Designing an antibody Fv against putative minor capsid protein 2

The target is putative minor capsid protein 2: MIRIKAKMQWNTDPKVKVTKALEKAQVVLDEQVLKDSNYFIPKDTGQLEDSSIIASRIGEGELIWDTKYARKVYYGVDINFHTDMNPNAQALWFEAAKSRFLSDWVRAAGQEVKDNI

The starting Fv, numbered sequentially along each chain: VH: QITLKESGPTLVKPTQTLTLTCTFSGFVLNTWKVSVSWIRQPPGKALEWLASINSKGIDFNNPSLKSRLTVTKDTSKNQVVLTMTNMDPVDTATYYCARARFKGRVFNVLDIWGQGTLVTVSS VL: DIQMTQSPSSLSTSVGDRVTITCRASQDIYIDLAWYQQKPGKAPKLLIYAADTLESGVASRFSGSGSGTDFTFTISSLQPEDVATYFCQQSNRLPYTFGQGTKLEIK

Predicted complex (target, then binder):
Amino acid sequence: MIRIKAKMQWNTDPKVKVTKALEKAQVVLDEQVLKDSNYFIPKDTGQLEDSSIIASRIGEGELIWDTKYARKVYYGVDINFHTDMNPNAQALWFEAAKSRFLSDWVRAAGQEVKDNI
Amino acid sequence: QITLKESGPTLVKPTQTLTLTCTFSGFVLNTWKVSVSWIRQPPGKALEWLASINSKGIDFNNPSLKSRLTVTKDTSKNQVVLTMTNMDPVDTATYYCARARFKGRVFNVLDIWGQGTLVTVSS
Amino acid sequence: DIQMTQSPSSLSTSVGDRVTITCRASQDIYIDLAWYQQKPGKAPKLLIYAADTLESGVASRFSGSGSGTDFTFTISSLQPEDVATYFCQQSNRLPYTFGQGTKLEIK
């Protein structure tokens, strides 16, 4: 099991209407982070990716890849993954996605908050 | 069998508020993998995604129309309601609701569409 | 916003011909692309999702390929019932955007 917490945090407590905007932004963030993480996911049968669809809690900041092999594959930086099913496949697929897409994630979530306050 | 159907006025005047109802059957909004989307198509023009609403009642709107759109749901009636304020003649279009699914590793696959309803905005 | 550009905007060809329509995204959308068919006066119908996956119940003469920014939709042998407008749509980033459409006619 690999569990990623993609929860937004603020330096101060927001007003009630800002809290509702943050809920919308959290859903946008979770969906995008899941999508972008799975862009790099090692794929054979698709079980690892499918487990994230079943186990993740979209809107709650919890992205979960829930197979017996998830930890081995995630931290398996020495594994030579086949790229015939996913040419972008690598270990540490969340960190790879974060390295590439973090600014897009921050902008999208921030824009959603801005549009709803 | 899965169906969606749009209902509401076919003629509105400029500045009025449009309310459209999507009534669906054969599926439920009970998982994050399924949502209902609203799409419009001006005559002879491209399709435009307007909004979606998820199983938790959280809606997402196209930024180009942001303050004008609200989408709500009534789960007990299998209905989704689009409200669009300050209608203008450029908003004349066929309005569709559709089931959006996560499938094949991809979000927002619009696999079942309603028949659409033409809304004309004129004086 | 991600712009989706289809080519050609219209196409007139003969029954039995191979038809190719392209869709280009303004940025990398991986495989997050679908193709829709819209016959005159009807709602769109999903043909292909995930760039290359045929929707259940859709004829095998339809196919899709591509990833990243460049995508292709093909009808291997055009049939009379394929007269329609075809749209691509990306779902990689909000707002989800459609191509402008390709109108397909028979000579």

All structures and shifts in binding described here are computed, not measured.

Q: Light-chain L94 rests against target V28. Would L94D disrupt binding?

A: Yes, predicted binding suffers, and the change is dropped. No reliable pose emerges, but a charged aspartate is probably a poor partner for the nonpolar valine.

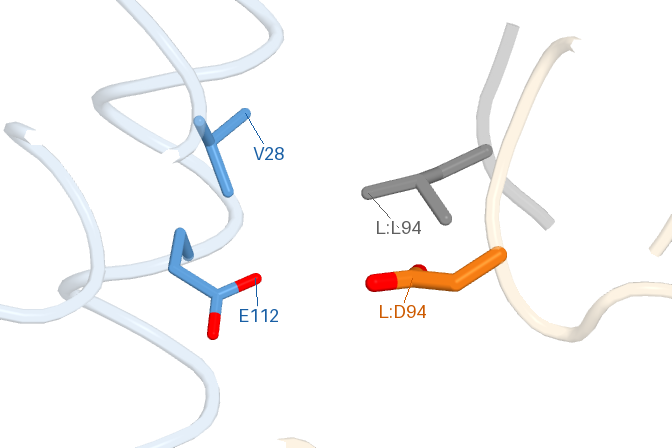
Light-chain L94D near target V28 and E112, with the old side chain gray, the new one orange and target residues blue. Here and below, any dashes link polar atoms that lie close in one sampled model; the description keeps to bonds found in a majority of the models.

Q: Heavy-chain F107 lies against target E31 and K35, while light-chain R93 hydrogen-bonds to target Q32 and forms salt bridges with D36 and D104. If the working design acquires heavy-chain F107E + light-chain R93N, which way does binding move?

A: Downward, the model predicts, so neither change is kept. The complex cannot be placed with confidence. Glutamate might repel target E31, and asparagine cannot form salt bridges, but the two effects cannot be separated.

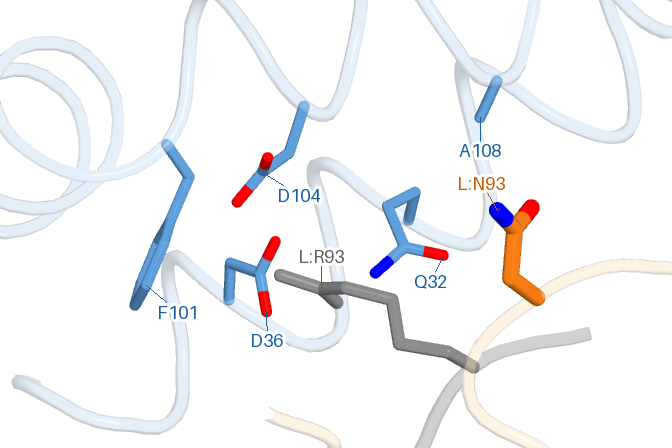
Light-chain R93N with target Q32, D36 and D104.

Q: Heavy-chain F102, in CDR-H3, touches target I53. Does F102Y make a better or a worse binder?

A: A better predicted binder, and it becomes the working design. Tyrosine still touches target I53, while light-chain R93 loses its salt bridge to target D104. The ring gains a hydroxyl, but the contacts do not explain the improvement.

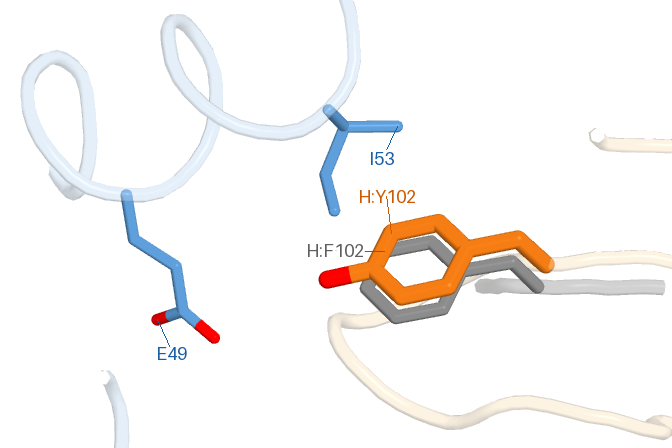
Heavy-chain F102Y beside target E49 and I53.

Q: Heavy-chain F60, in CDR-H2, covers target K24, V27 and V28. Does F60P weaken the interaction?

A: Yes, the modelled interaction weakens, and F60 stays. There is no dependable pose to inspect. Proline restricts the backbone and lacks an amide hydrogen, so it may distort this stretch of the antibody.

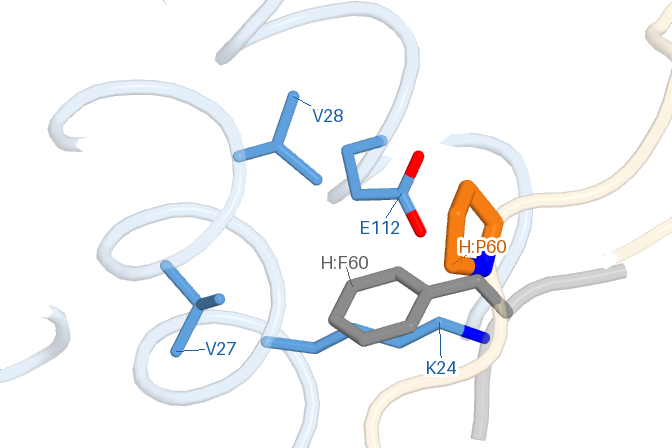
Heavy-chain F60P with target K24, V27 and V28.

Q: Heavy-chain Y102 sits against target I53. Would Y102L disrupt binding?

A: Yes, computed binding falls, so tyrosine is retained. Leucine still reaches target I53, which suggests that a nonpolar contact alone is not enough and that the broad aromatic ring fits better.

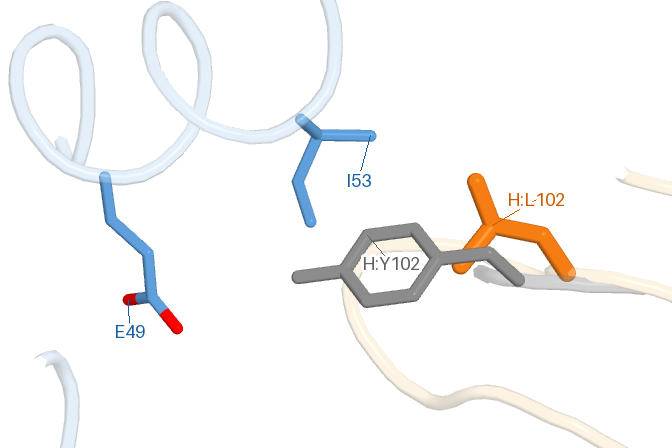
Heavy-chain Y102L beside target E49 and I53.

Q: Heavy-chain N54 grazes target V27, heavy-chain F60 covers target K24, V27 and V28, and heavy-chain R105 pairs with target E49 close to the like-charged K43. Light-chain R93 engages target Q32 and D36. Where would binding go with heavy-chain N54S + F60L + R105N + light-chain R93S?

A: Probably nowhere; the prediction stays about level, and the working design stands. In a shifted pose, heavy-chain L60 touches target K24 and V28, and heavy-chain N105 hydrogen-bonds with target K35. Neither new serine holds a steady contact. Added contacts from heavy-chain W32 and I58 may offset the hydrogen bonds that the light chain loses.

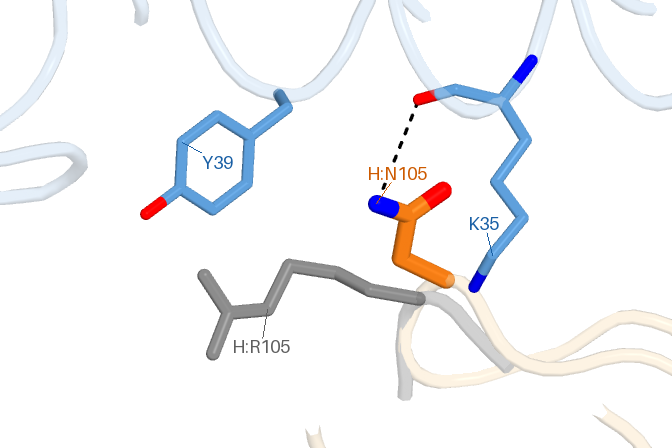
Heavy-chain R105N near target K35 and Y39, with the old binder laid onto the new pose.

Q: Heavy-chain G104 has no steady partner, and heavy-chain F107 lies against target E31 and K35. Is the binder better or worse with G104P + F107I?

A: Better, by prediction, and both changes carry forward. I107 keeps the old partners and also reaches target I53, while P104 only brushes target D50. Heavy-chain K33 and R105 gain hydrogen bonds to target I54 and D50 respectively, though R105 loses its salt bridge to target E49. Proline may stiffen CDR-H3 and isoleucine may fit more snugly, but neither can be credited alone.

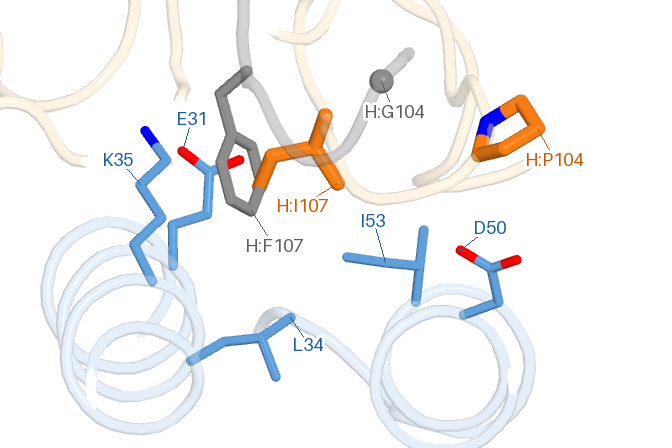
Heavy-chain G104P + F107I with target E31, K35, D50 and I53.

Q: Heavy-chain F60 still covers target K24, V27 and V28. Does F60E weaken the interaction?

A: No, the predicted interaction is essentially unaffected, and the change is not adopted. Glutamate gives up the ring's contacts and sits near the like-charged target E31, while heavy-chain I58 picks up target V27, perhaps compensating. This tolerance suggests that proline's problem here is its backbone more than the missing ring.

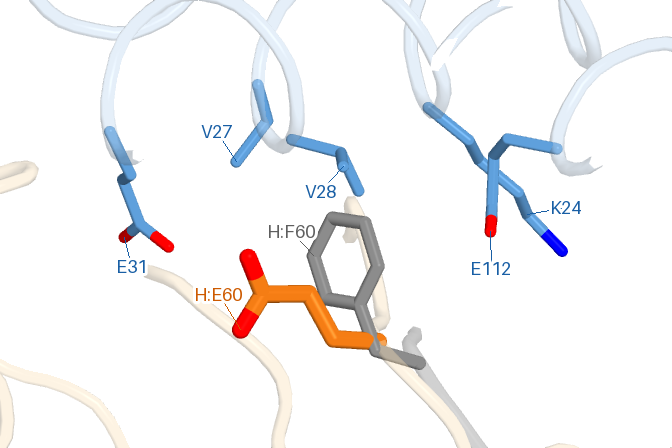
Heavy-chain F60E with target K24, V27, V28 and E31.

Q: Light-chain Y30, in CDR-L1, lies against target N38, Y39 and E49, with hydrogen bonds to target K43, E49 and the N38 backbone. Would Y30R disrupt binding?

A: No, it enhances predicted binding and joins the working design. The pose shifts, and arginine forms salt bridges with target D36 and D104 while leaning on F101. Heavy-chain W32 also gains contact with target L34 and I53. Pairing with the acidic patch plausibly outweighs both the lost hydrogen bonds and the nearby positive charge of target K35.

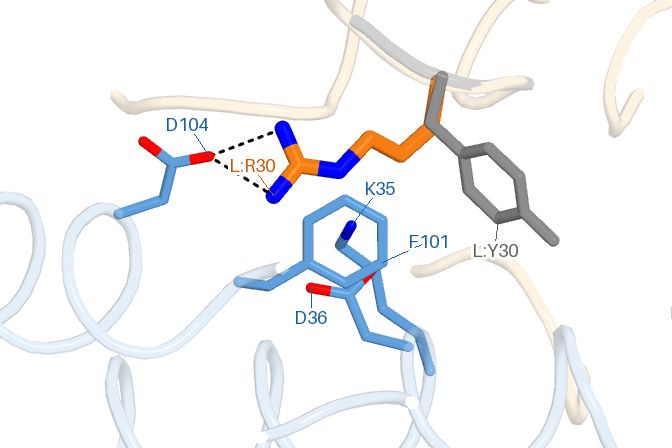
Light-chain Y30R with target K35, D36, F101 and D104, the old binder laid onto the new pose.

Q: Heavy-chain K33 touches target I53, heavy-chain D59 holds target K24 by a salt bridge and a backbone hydrogen bond, and heavy-chain L110 has no steady target contact. The backbone of light-chain N92 bonds to target Q32. Which way would heavy-chain K33D + D59E + L110I + light-chain N92L move binding?

A: Upward, the model predicts, and all four are kept. The new residues largely repeat the old contacts, except that E59 lacks the salt bridge. Elsewhere, heavy-chain Y102 gains hydrogen bonds to target N38 and E49, while heavy-chain P104 loses some packing. The benefit may come indirectly from a better seated tyrosine, and it cannot be assigned to any one change.

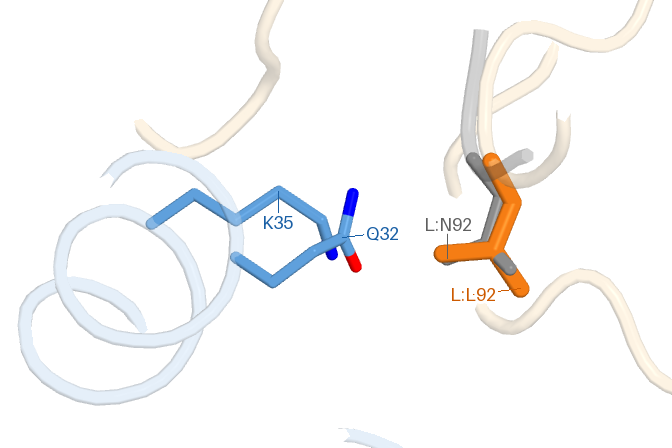
Light-chain N92L near target Q32 and K35.

Q: Heavy-chain Y102 now nestles against target K35, E49 and I53 and hydrogen-bonds to N38 and E49. Does Y102D give a better or a worse binder?

A: A far worse one in the prediction, and it is set aside. Aspartate scarcely reaches target I53, and heavy-chain W32 loses its hold on target L34 and I53. A short acid probably cannot fill the ring's space and may be repelled by target E49.

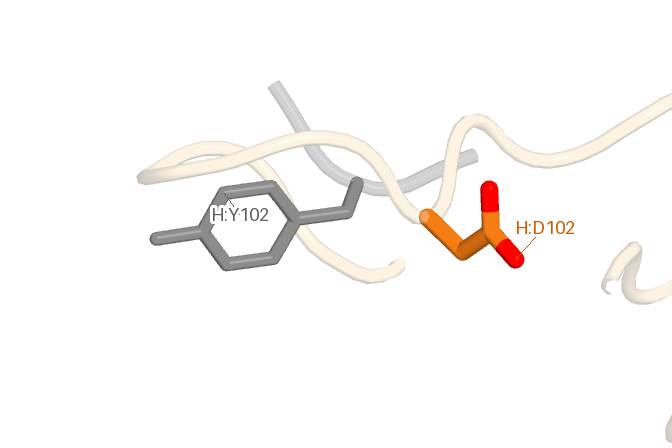
Heavy-chain Y102D, with the old binder laid onto the new pose and no target residue close enough to draw.

Q: With heavy-chain Y102 making those same contacts around target N38, E49 and I53, does Y102R weaken the interaction?

A: Yes, the computed interaction weakens greatly, so tyrosine stays. Arginine keeps only the contact with target I53 and forms no salt bridge with E49. Length and positive charge apparently cannot replace a rigid ring with a well placed hydroxyl.

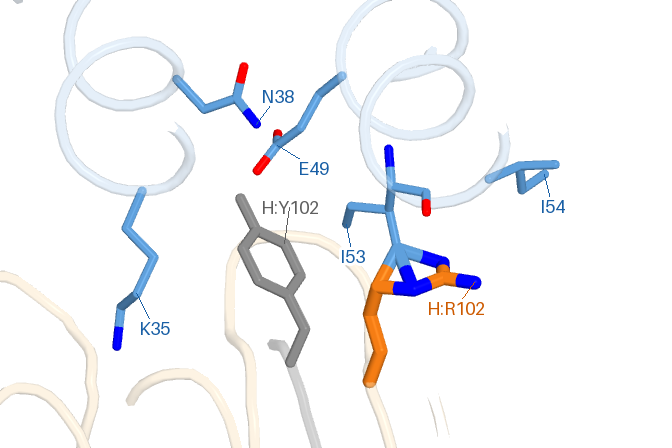
Heavy-chain Y102R with target K35, N38, E49 and I53.

Q: Heavy-chain N108 only skims target E31. Would N108H disrupt binding?

A: No, predicted binding looks undisturbed, and the working design is unchanged. Histidine gains a hydrogen bond to target E31, which may do little more than replace one made with water.

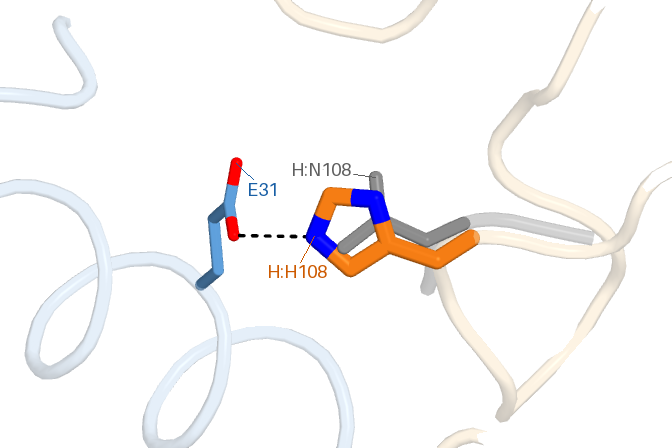
Heavy-chain N108H beside target E31.

Q: Heavy-chain I58 touches target E23, and the backbone of heavy-chain E59 bonds to target K24. If the working design acquires I58V + E59D, where does binding go?

A: It is expected to stay flat, and the pair is not carried forward. Valine touches target E23 and K24, and aspartate keeps the backbone bond while restoring the salt bridge to K24. That bridge seems to add little, although it is not tested alone.

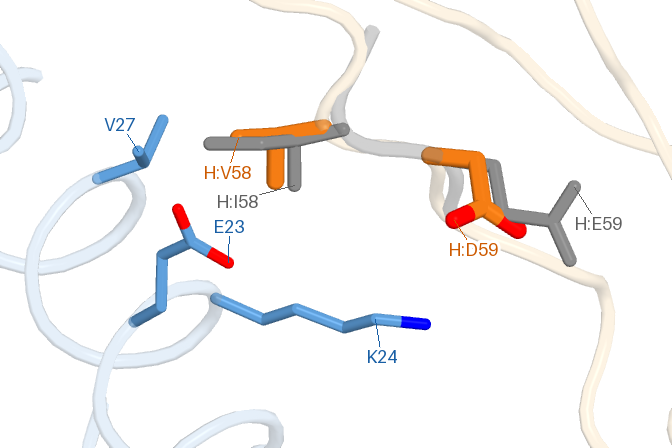
Heavy-chain I58V + E59D with target E23, K24 and V27.

Q: Heavy-chain I58 still rests on target E23. Does I58Y turn this into a better or a worse binder?

A: Neither; predicted binding stays comparable, and isoleucine remains. Tyrosine hydrogen-bonds to target E23 and spreads over K24 and V27, while light-chain R93 comes near the like-charged target R107. Repulsion may cancel a gain, or this position may simply matter little.

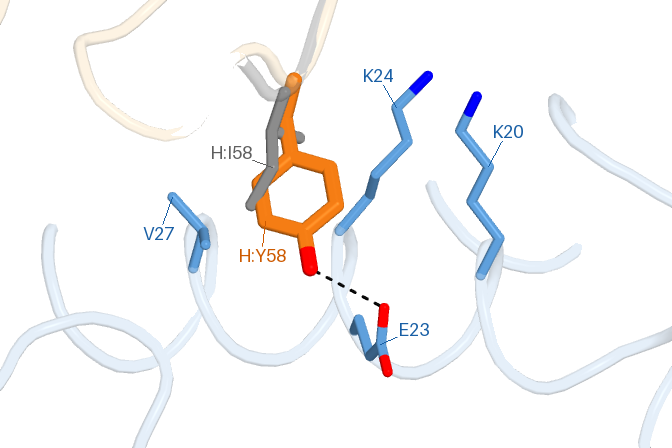
Heavy-chain I58Y with target K20, E23, K24 and V27.

Q: Heavy-chain W32 contacts target E31, L34, I53 and I58 and bonds to the I53 backbone. Heavy-chain D33 touches target I53, heavy-chain N54 grazes target V27, and heavy-chain R105 lies along target N38 and Y39 with a backbone bond to E49. Does heavy-chain W32L + D33L + N54F + R105Y weaken the interaction?

A: Yes, the modelled interaction weakens, and the set is discarded. Heavy-chain L32 retains only target I58, though heavy-chain L33 covers target L34, I53 and I58. The new F54 brushes target E31, and the new Y105 lies against target N38, Y39 and E49. Losing tryptophan's broad face and hydrogen bond is a plausible cause, but any of the changes could contribute.

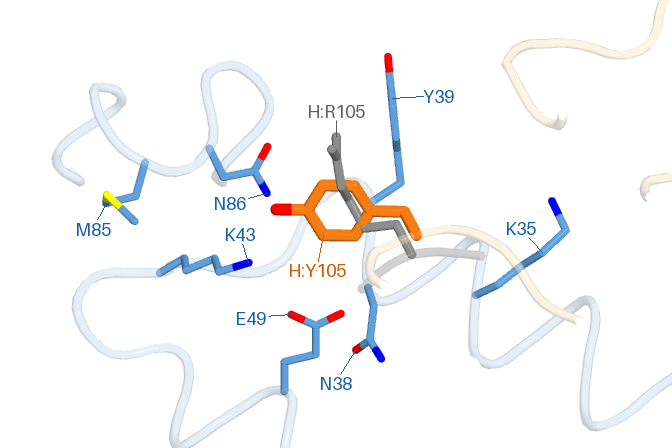
Heavy-chain R105Y with target N38, Y39, K43 and E49.

The best design overall carries heavy-chain K33D + D59E + F102Y + G104P + F107I + L110I and light-chain Y30R + N92L. It is predicted to bind far better than the start, with a confidently modelled interface.

Its sequence is: VH: QITLKESGPTLVKPTQTLTLTCTFSGFVLNTWDVSVSWIRQPPGKALEWLASINSKGIEFNNPSLKSRLTVTKDTSKNQVVLTMTNMDPVDTATYYCARARYKPRVINVIDIWGQGTLVTVSS VL: DIQMTQSPSSLSTSVGDRVTITCRASQDIRIDLAWYQQKPGKAPKLLIYAADTLESGVASRFSGSGSGTDFTFTISSLQPEDVATYFCQQSLRLPYTFGQGTKLEIK

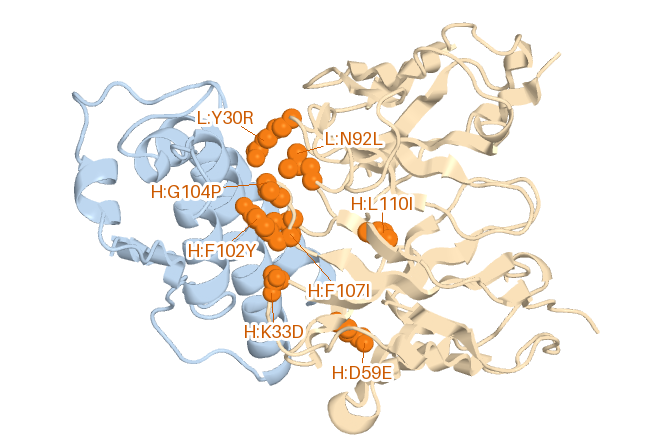
The whole final complex, with the target pale blue, the binder pale orange and side chains that differ from the start as orange spheres.

For this target, the predictions most clearly favor tyrosine at heavy-chain 102, where it lies against target K35, E49 and I53 and hydrogen-bonds to N38 and E49. They also favor arginine at light-chain 30, facing target D36 and D104. Tryptophan at heavy-chain 32, over target L34 and I53, and proline with isoleucine at heavy-chain 104 and 107 look useful too, although that evidence comes from combined changes.

Heavy-chain 58, 60 and 108 appear more forgiving, and extra hydrogen bonds at 58 or 108 bring no clear predicted gain. The predictions argue against leucine, and especially aspartate or arginine, at heavy-chain 102. They also disfavor proline at heavy-chain 60, aspartate in place of the nonpolar light-chain L94, and the pairing of heavy-chain F107E + light-chain R93N.